# Designing an antibody against a transposase helix-turn-helix protein

Our target is the transposase IS30-like HTH domain-containing protein from Eubacteriales: MSKRHLMLKDRMELERLYGKGFGAAEIATKLKVHRSTVYNELKRGDTGEMDENGRFGYSAELAQQRLLENYRQRRTARA

Our starting antibody Fv, numbered sequentially along each chain, is this: VH: QVQLVQSGAEVKKPGSSVKVSCKASGYTFTSYIMHWVRQAPGQGLEWMGEIFPRLGMVDYNQRFKGRVTITADESTSTAYMELSSLRSEDTAVYYCARGLEVSDLVLAIWGQGTLVTVSS VL: DIVMTQTPLSLSVTPGQPASISCRSSQSLVDSDGDTYLHWYLQKPGQSPQLLIYEVSNRYSGVPDRFSGSGSGTDFTLKISRVEAEDVGVYYCMQDLEASNTFGQGTKLEIK

Co-folded model of the target and the binder:
């Protein structure tokens, strides 16, 4: 049974919801994933700069780039 | 040598608030989810909520109906749990616990516990 | 909330004999990724809880191999192949599929 992985479309929706100030549980419900997946994704796309909600920002594009460049990181984060 | 060291025991009156601290060491504090769990005397475990310190993102057990506030201070590597409008049934040992990995919610590392006694 | 029900609530075991603890959830603990969010903890007398098994069957670091977990969906089992004196305490199953995370009511293990 293959696991559901976030696609770029999912990351863009995550970016949109996160930009509105939603928390991990709310985003997880909307994306139909576990909230640990949301936490892991927010770390993957962490921009290192504060966003307008006073939180460190998330970029779907950056997350996608990092995933493609470092497939091992994603597997290590789940181990 | 990952450690979670909690503040000391407290005795509180009904209607007051308590704020328990959990000082973390031996790891990158902001990278792990911190949880709070309590245990009334002779009873089981009850999850209270969690925080991702890097983002200040919190999720709470709805049974506390807004009485719980979880915060984190990156500069001191310390998480806090504040429970307001205390009742006698809030008498319990309060634990902080850290996840197994940065994104995991499995409670791998536990603090020593803080007894909070609520009595008139 | 997902209700976690443990059986038995207490058991008394002769050293060297096996023990089995059951945990049933009110709904499936399998998420859309195929992972199962069921974990086991032990609280020894006078101590903080400690992680034993995560995601049904994975032993945490330092946990002896006499501990094993199994199950799927809503039915889960923790087994101790040969109970030792140090295994006394209260065992809890826990789900973190949905916040609020919930624990079973606990199973007290005693040595007979």
């Amino acid at each position: 049974m293959s696991k559901r992985h976030l696609m770029l479309k999912d990351r863009m929706e995550l970016e949109r919801l996160y930009g509105k100030g939603f928390g991990a549980a709310e985003i997880a419900t909307k994306l139909k994933v576990h909230r640990s997946t949301v936490y892991n994704e927010l770390k993957r796309g962490d921009t290192g700069e504060m966003d307008e909600n006073g939180r460190f920002g998330y970029s779907a594009e950056l997350a996608q780039q990092r995933l493609l460049e470092n497939y091992r990181q994603r597997r290590t984060a789940r181990a | 040598q990952v450690q979670l060291v909690q503040s000391g025991a407290e005795v509180k009156k009904p209607g007051s608030s308590v704020k328990v601290s959990c000082k973390a060491s031996g790891y990158t504090f902001t990278s792990y989810i911190m949880h709070w769990v309590r245990q009334a005397p002779g009873q089981g475990l009850e999850w209270m909520g969690e925080i991702f310190p890097r983002l200040g993102m919190v999720d709470y057990n709805q049974r506390f109906k807004g009485r719980v506030t979880i915060t984190a201070d990156e500069s001191t590597s310390t998480a806090y749990m504040e429970l307001s409008s205390l009742r006698s049934e809030d008498t319990a040992v309060y634990y902080c616990a850290r996840g197994l990995e940065v994104s995991d919610l499995v409670l791998a590392i536990w603090g020593q516990g803080t007894l909070v006694t609520v009595s008139s | 909330d997902i209700v976690m029900t443990q059986t038995p609530l207490s058991l008394s075991v002769t050293p060297g004999q096996p023990a089995s603890i059951s945990c049933r959830s009110s709904q499936s603990l399998v998420d859309s990724d195929g992972d199962t969010y069921l974990h086991w903890y032990l609280q020894k007398p006078g101590q903080s809880p400690q992680l034993l098994i995560y995601e049904v069957s994975n032993r945490y670091s330092g946990v002896p191999d006499r501990f094993s977990g199994s199950g799927s969906g809503t039915d889960f089992t923790l087994k101790i192949s040969r109970v030792e004196a140090e295994d006394v305490g209260v065992y809890y199953c826990m789900q973190d599929l949905e916040a609020s995370n919930t624990f079973g009511q606990g199973t007290k293990l005693e040595i007979k």

Every structure and binding outcome here is predicted by computer rather than measured.

## Trial 1: VH E101V, VL D33W and VL E98D

Per the model, these substitutions together probably lower affinity, so we keep the starting design. VL Asp33 rests against target Lys3 and Arg4, whereas tryptophan leaves Lys3 and spreads over Arg4, His5, Leu6, Val33 and Thr37. VL Asp98 turns a glancing contact with target Arg35 into a backbone hydrogen bond, and VH position 101 makes no lasting contact either way. Notice that a broader footprint need not help.

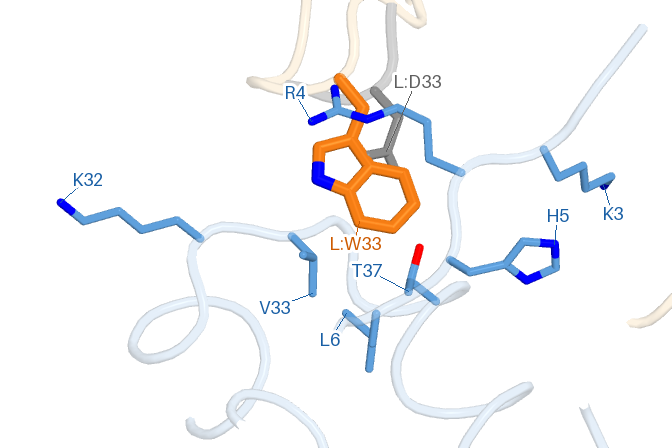
VL D33W near target Lys3, Arg4 and His5, with the old side chain gray, the new one orange and the target blue. Only one of the repeated predictions is pictured each time, with dashes for its possible hydrogen bonds; only those that persist from model to model count as bonds in the text.

## Trial 2: VL Y37W

With VL Y37W, the binder is predicted to grip the target about the same. Both rings lie against target His34, so the larger one seems to add nothing. Tyrosine stays.

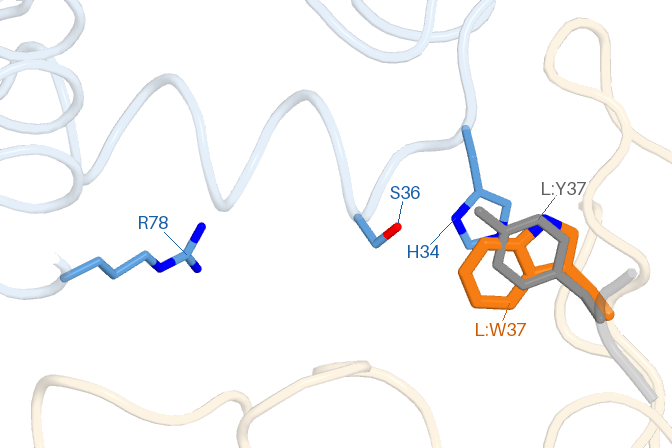
VL Y37W with target His34, Ser36 and Arg78.

## Trial 3: VH E50L and VH M57Y

This variant is one to drop: it is predicted to bind far worse. VH Glu50 forms a salt bridge with target Arg35 and a hydrogen bond to Tyr39, and a leucine side chain can make neither. VH Met57 fits against target Tyr18, Gly23, Ala24 and Leu42, where a rigid ring may be awkward. The model cannot place the variant reliably, and either substitution could be responsible.

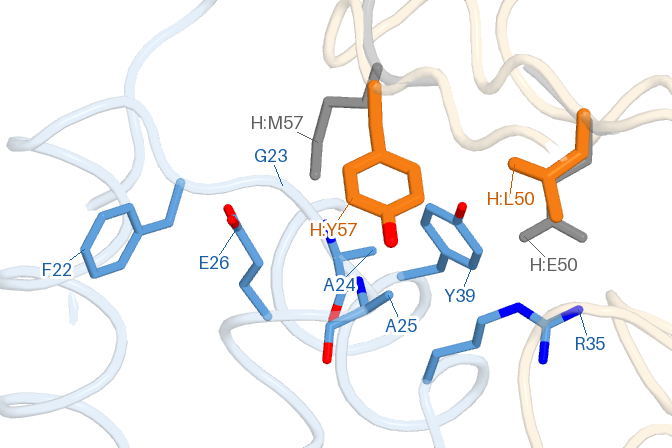
VH E50L and M57Y laid onto the earlier pose, with target Gly23, Ala24, Arg35 and Tyr39.

## Trial 4: VH F52M and VH R54K

This pair, compared with the best design so far, is predicted to reduce affinity sharply, and we discard it. VH Phe52 leans on target Tyr39, while VH Arg54 pairs with target Asp46 and lies against Phe56. No dependable pose emerges. Hydrophobicity and charge are preserved, so perhaps the flat shape of the ring or the guanidinium group matters.

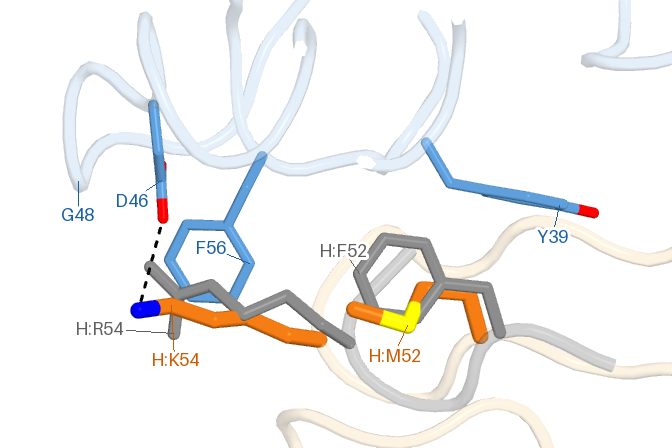
VH F52M and R54K with target Tyr39, Asp46 and Phe56.

## Trial 5: VH E50S, VH L55E and VH E101L

According to the model, this set probably lowers affinity a great deal, so we leave it behind. Without a trustworthy pose, we reason from the old contacts. Serine is probably too short to replace the bonds from VH Glu50 to target Arg35 and Tyr39. VH Leu55 nestles among target Tyr18, Leu42 and Phe56, where burying an acid could be costly. VH Glu101 has no stable contact to lose.

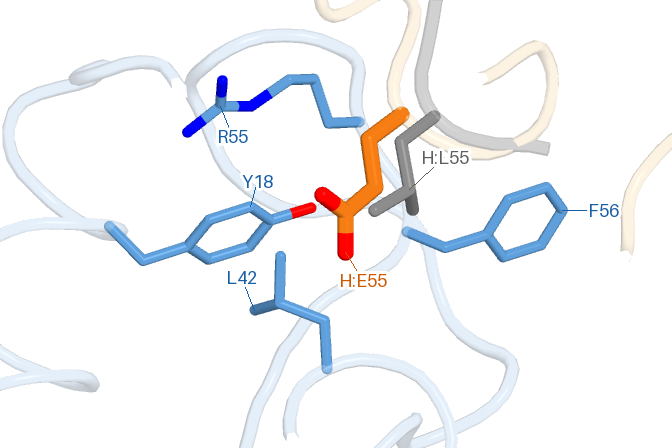
VH L55E laid onto the earlier pose, with target Tyr18, Leu42 and Phe56.

## Trial 6: VH V102T

With VH V102T, the binder is expected to hold the target less well, so valine stays. Neither residue at this CDR-H3 position touches the target consistently, and the contacts do not explain the loss.

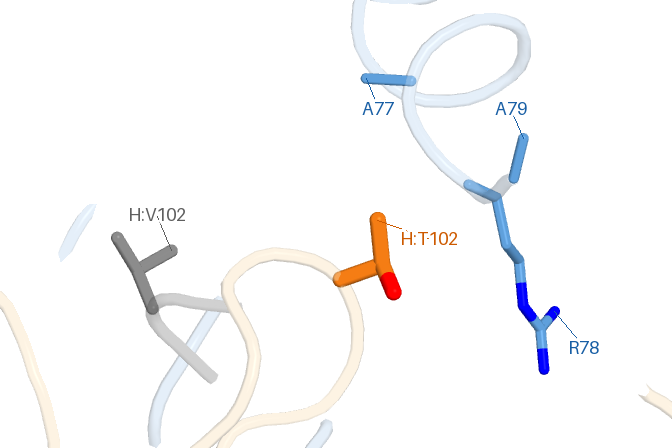
VH V102T, with the old binder laid onto the new pose, and target Ala77, Arg78 and Ala79.

## Trial 7: VL S32K, VL D96Y and VL A99L

We drop this variant, whose predicted binding is far worse. Beforehand, VL Ser32 hydrogen-bonds to the backbone of target Lys32, VL Asp96 makes backbone hydrogen bonds to target His34 and Arg35, and VL Ala99 grazes that arginine. Afterwards, the pose is uncertain. Extra bulk, or a more positive charge beside basic target residues, might be the trouble.

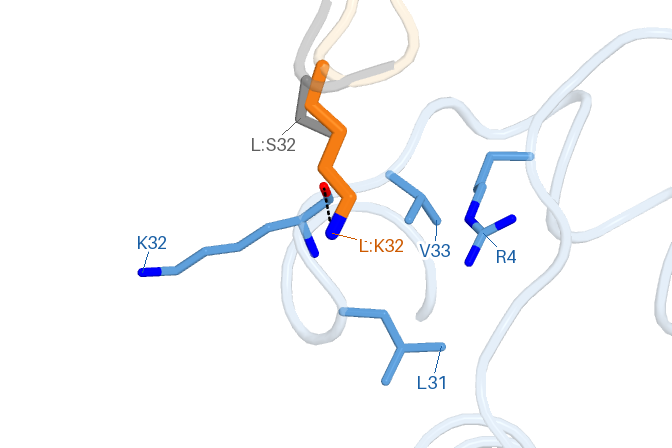
VL S32K with target Arg4, Leu31, Lys32 and Val33.

## Trial 8: VH L55H and VL S32I

Against the best design so far, this pair is predicted to enhance affinity, and we carry both forward. VH His55 keeps leucine's packing against target Leu42 and Phe56 and adds hydrogen bonds to Tyr18 and the Phe56 backbone. VL Ile32 gives up serine's hydrogen bond and only brushes target Lys32. Histidine looks the likelier contributor, since it satisfies polar groups around a greasy patch, but we cannot separate the two.

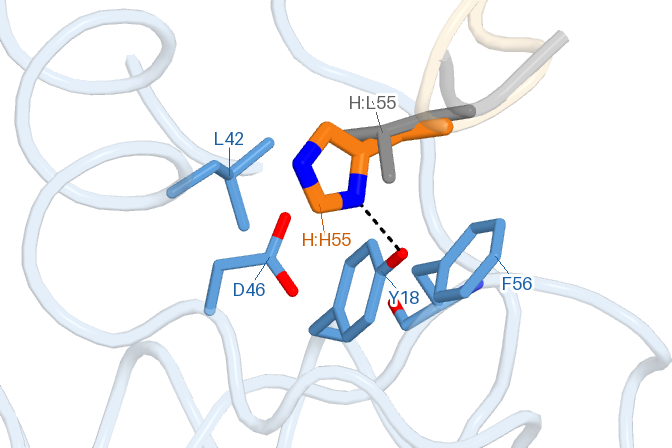
VH L55H with target Tyr18, Leu42, Asp46 and Phe56.

## Trial 9: VH D104P and VL L97N

Per the model, these substitutions probably weaken binding greatly, and we take neither. VH Asp104 has no lasting contact, while proline presses against target Ser36 and Tyr39. The backbone hydrogen bond at VL position 97 moves from target His34 to Arg35, and VL Asp96 loses its own to that arginine. The whole pose shifts, which may outweigh the new packing.

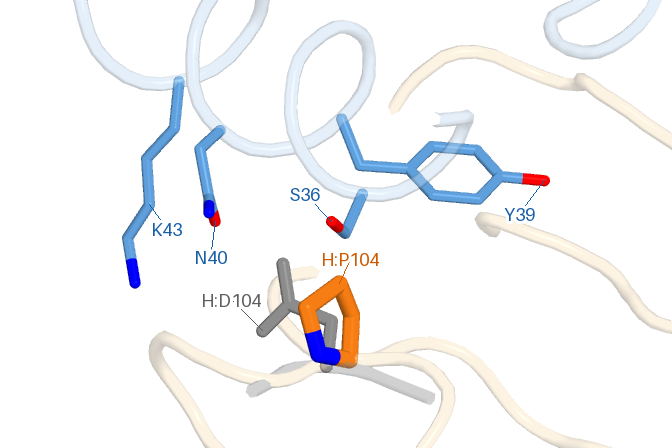
VH D104P with target Ser36, Tyr39, Asn40 and Lys43.

## Trial 10: VL L97N

With VL L97N alone, the modelled grip is far worse, so leucine stays. Its backbone hydrogen bond to target His34 fades to a faint touch with asparagine, and VL Asp96 again loses its bond to target Arg35. New contacts from VH His55 to target Asp46 and from VH Asp104 to target Tyr39 do not compensate. Perhaps leucine helps hold CDR-L3 in shape.

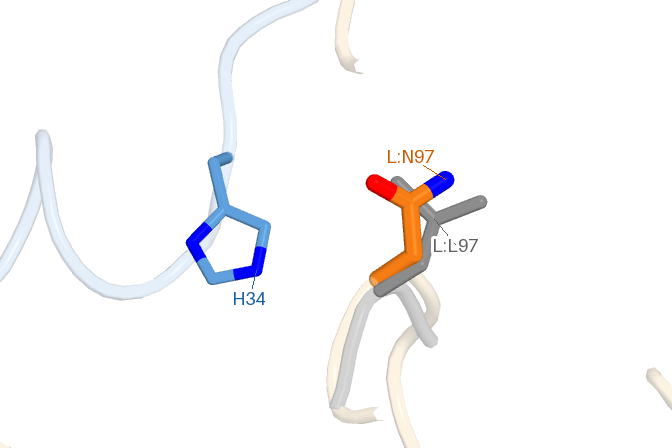
VL L97N with target His34.

## Trial 11: VL D96T

The VL D96T variant brings no real gain or loss in predicted binding, and we keep aspartate. Threonine retains the backbone hydrogen bond to target His34 but lacks the one to Arg35. So losing that bond probably does not, by itself, explain the previous trial.

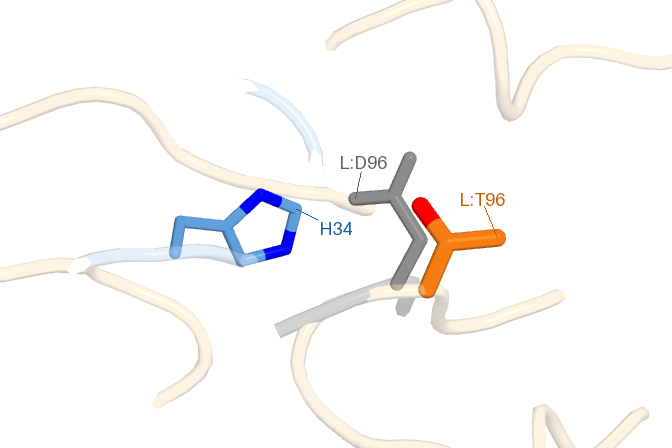
VL D96T with target His34.

## Trial 12: VH I33V, VH H55L and VH V58A

This set, compared with the best design so far, is predicted to reduce affinity steeply, and we reject it. No convincing pose is found. Valine shortens VH Ile33, which touches target Tyr39, and leucine lacks the polar ring that links VH His55 to target Tyr18 and the Phe56 backbone. VH Val58 has no regular contact, though it might support its loop. Any of them could contribute.

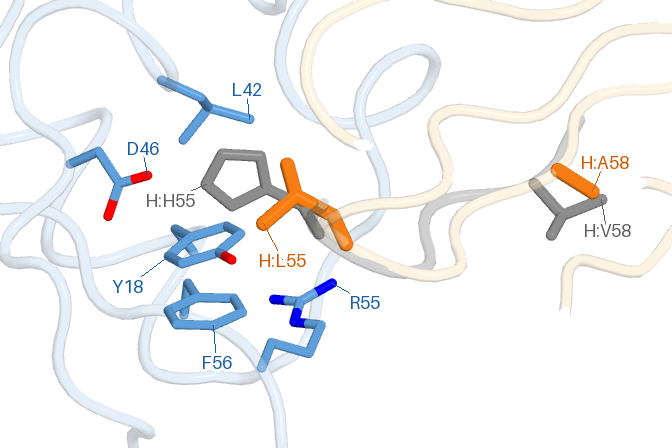
VH H55L and V58A with target Tyr18, Leu42 and Phe56.

## Trial 13: VL A99V

The model says VL A99V probably boosts affinity, and we adopt it. Alanine and valine both sit against target Arg35, and the larger side chain may cover the arginine's hydrocarbon stem better. The gain comes even though VH Asp59 loses its hydrogen bond to target Tyr39.

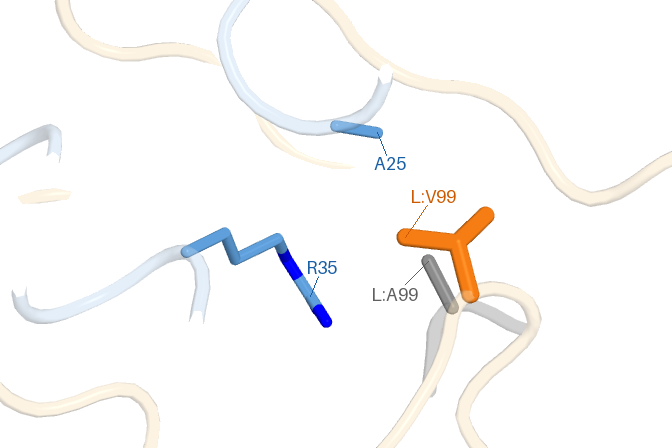
VL A99V with target Ala25 and Arg35.

## Trial 14: VL L97N

With VL L97N in this new background, the binder is predicted to grip worse, so we retain leucine. Asparagine trades light touches on target His34 and Arg35 for a backbone hydrogen bond to Arg35, and VH Asp104, VL Ile32 and VL Asp96 all gain contacts. But VL Asp33 stops packing against target Arg4, as does VL Val99 against target Arg35. Again, an altered loop shape may be the cost.

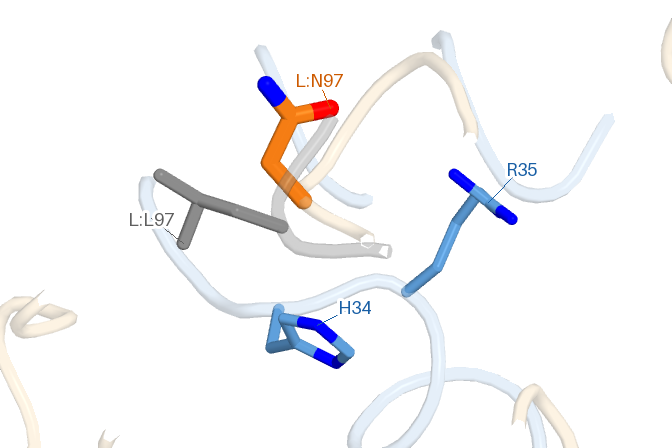
VL L97N with target His34 and Arg35.

## Trial 15: VH H55K, VH G56I and VL D33N

This variant is a keeper: it is predicted to bind better. VH Lys55 loses histidine's hydrogen bond to target Tyr18 but still lies along Tyr18, Leu42 and Phe56. It also forms a salt bridge with target Asp46 and hydrogen bonds to the backbone of Leu42, Phe56 and Gly57. A greasy stem with a positive tip seems well matched here, though the credit may be shared.

Unlike glycine, VH Ile56 skims target Gly54 and Arg55. VL Asn33 stays against target Arg4 without aspartate's salt bridge. Elsewhere, VH Asp104 gains packing against target Tyr39, and VH Phe52 loses it against target Leu42.

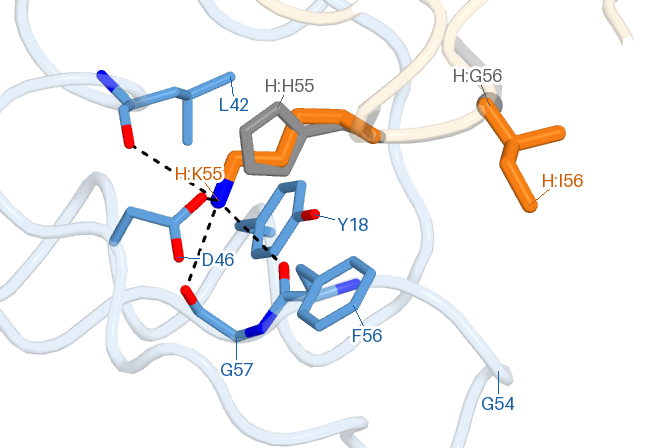
VH H55K and G56I with target Tyr18, Leu42, Asp46 and Phe56.

## Trial 16: VH S31G, VH R54I and VL E55D

Relative to the best design so far, these substitutions are predicted to cut affinity severely, and none is kept. VH Ile54 still touches target Phe56 but cannot form arginine's salt bridge with Asp46, which is our main suspect. VH Gly31 turns a marginal contact with target Lys43 into a backbone hydrogen bond, and VL position 55 has no steady partner before or after.

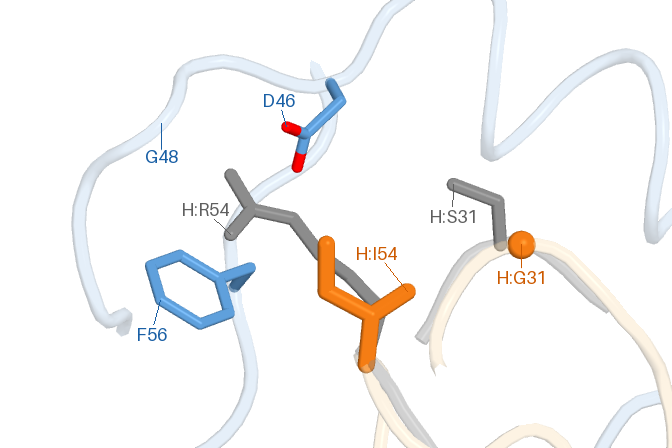
VH S31G and R54I with target Asp46, Gly48 and Phe56.

## Trial 17: VH I33F and VL D96T

Per the model, this pair probably lowers affinity drastically, so we set it aside. The variant has no reliable pose. VL Asp96 bonds to target His34 through its backbone, and threonine is tolerated there in trial 11, albeit in an earlier background. Suspicion therefore falls on VH Phe33, which may crowd target Tyr39 where isoleucine fits.

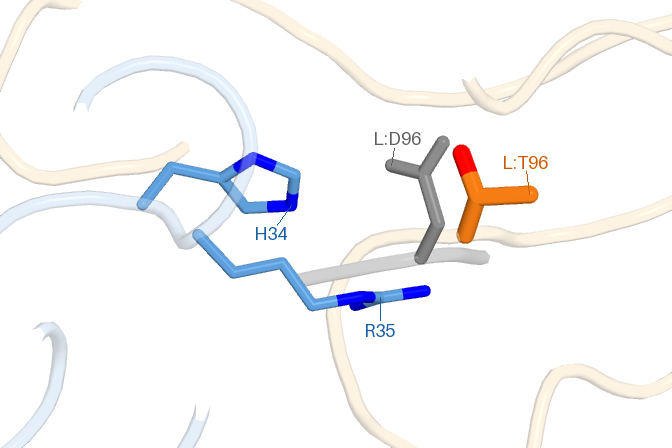
VL D96T with target His34 and Arg35.

## Trial 18: VH I33F, VH F52L and VL I32P

With these substitutions, the computed grip is far worse, and we discard them. The model cannot settle on a pose. VH Ile33 and VH Phe52 both meet target Tyr39, and the latter also meets Lys43, so reshaping them may spoil that fit. VL Ile32 hardly reaches target Lys32, but proline could distort CDR-L1.

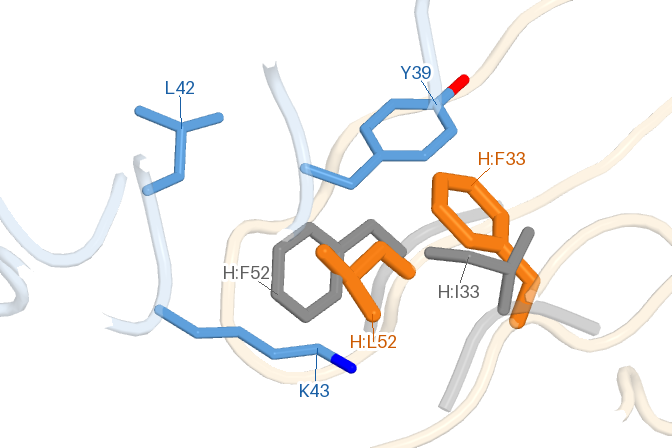
VH I33F and F52L with target Tyr39, Leu42 and Lys43.

## What this target wants

Our overall best comes from trial 15 and is predicted to bind far better than the start, with a confidently modelled interface. It carries VH L55K and G56I, plus VL S32I, D33N and A99V.

Here is its sequence: VH: QVQLVQSGAEVKKPGSSVKVSCKASGYTFTSYIMHWVRQAPGQGLEWMGEIFPRKIMVDYNQRFKGRVTITADESTSTAYMELSSLRSEDTAVYYCARGLEVSDLVLAIWGQGTLVTVSS VL: DIVMTQTPLSLSVTPGQPASISCRSSQSLVDINGDTYLHWYLQKPGQSPQLLIYEVSNRYSGVPDRFSGSGSGTDFTLKISRVEAEDVGVYYCMQDLEVSNTFGQGTKLEIK

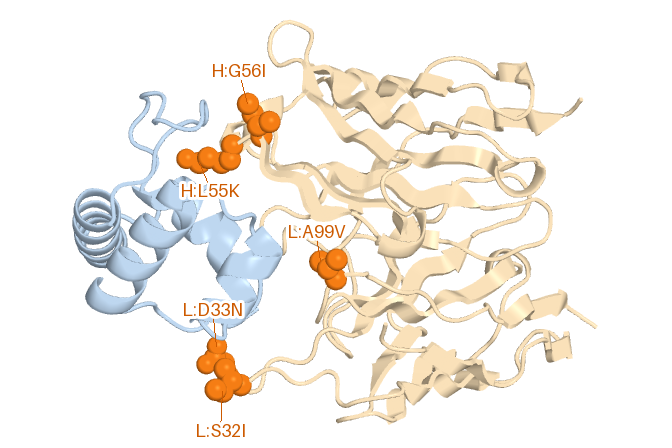
The final complex, with the target pale blue, the binder pale orange and the side chains that differ from the start as orange spheres.

So what do the predictions favor? Around target Tyr39, they favor close hydrophobic packing from VH Ile33, Phe52 and Leu105, with an acid at VH position 50 bonding to both Tyr39 and target Arg35. VH Asp104 joins that packing and pairs with target Lys43.

At target Tyr18, Leu42, Phe56 and Asp46, they favor long side chains: flexible VH Met57 for packing, and VH Arg54 and Lys55 for packing plus positive charge. Around target His34 and Arg35, they favor an aromatic ring at VL position 37, hydrophobic VL Leu97 and Val99, and hydrogen bonds from VL Asn101 and the backbone of VL position 96.

They disfavor VL L97N and VH V102T, each tested alone. Less certainly, because those substitutions come in groups, they warn against resizing VH Ile33, replacing VH Glu50, Phe52 or Arg54, and putting an acid at VH position 55.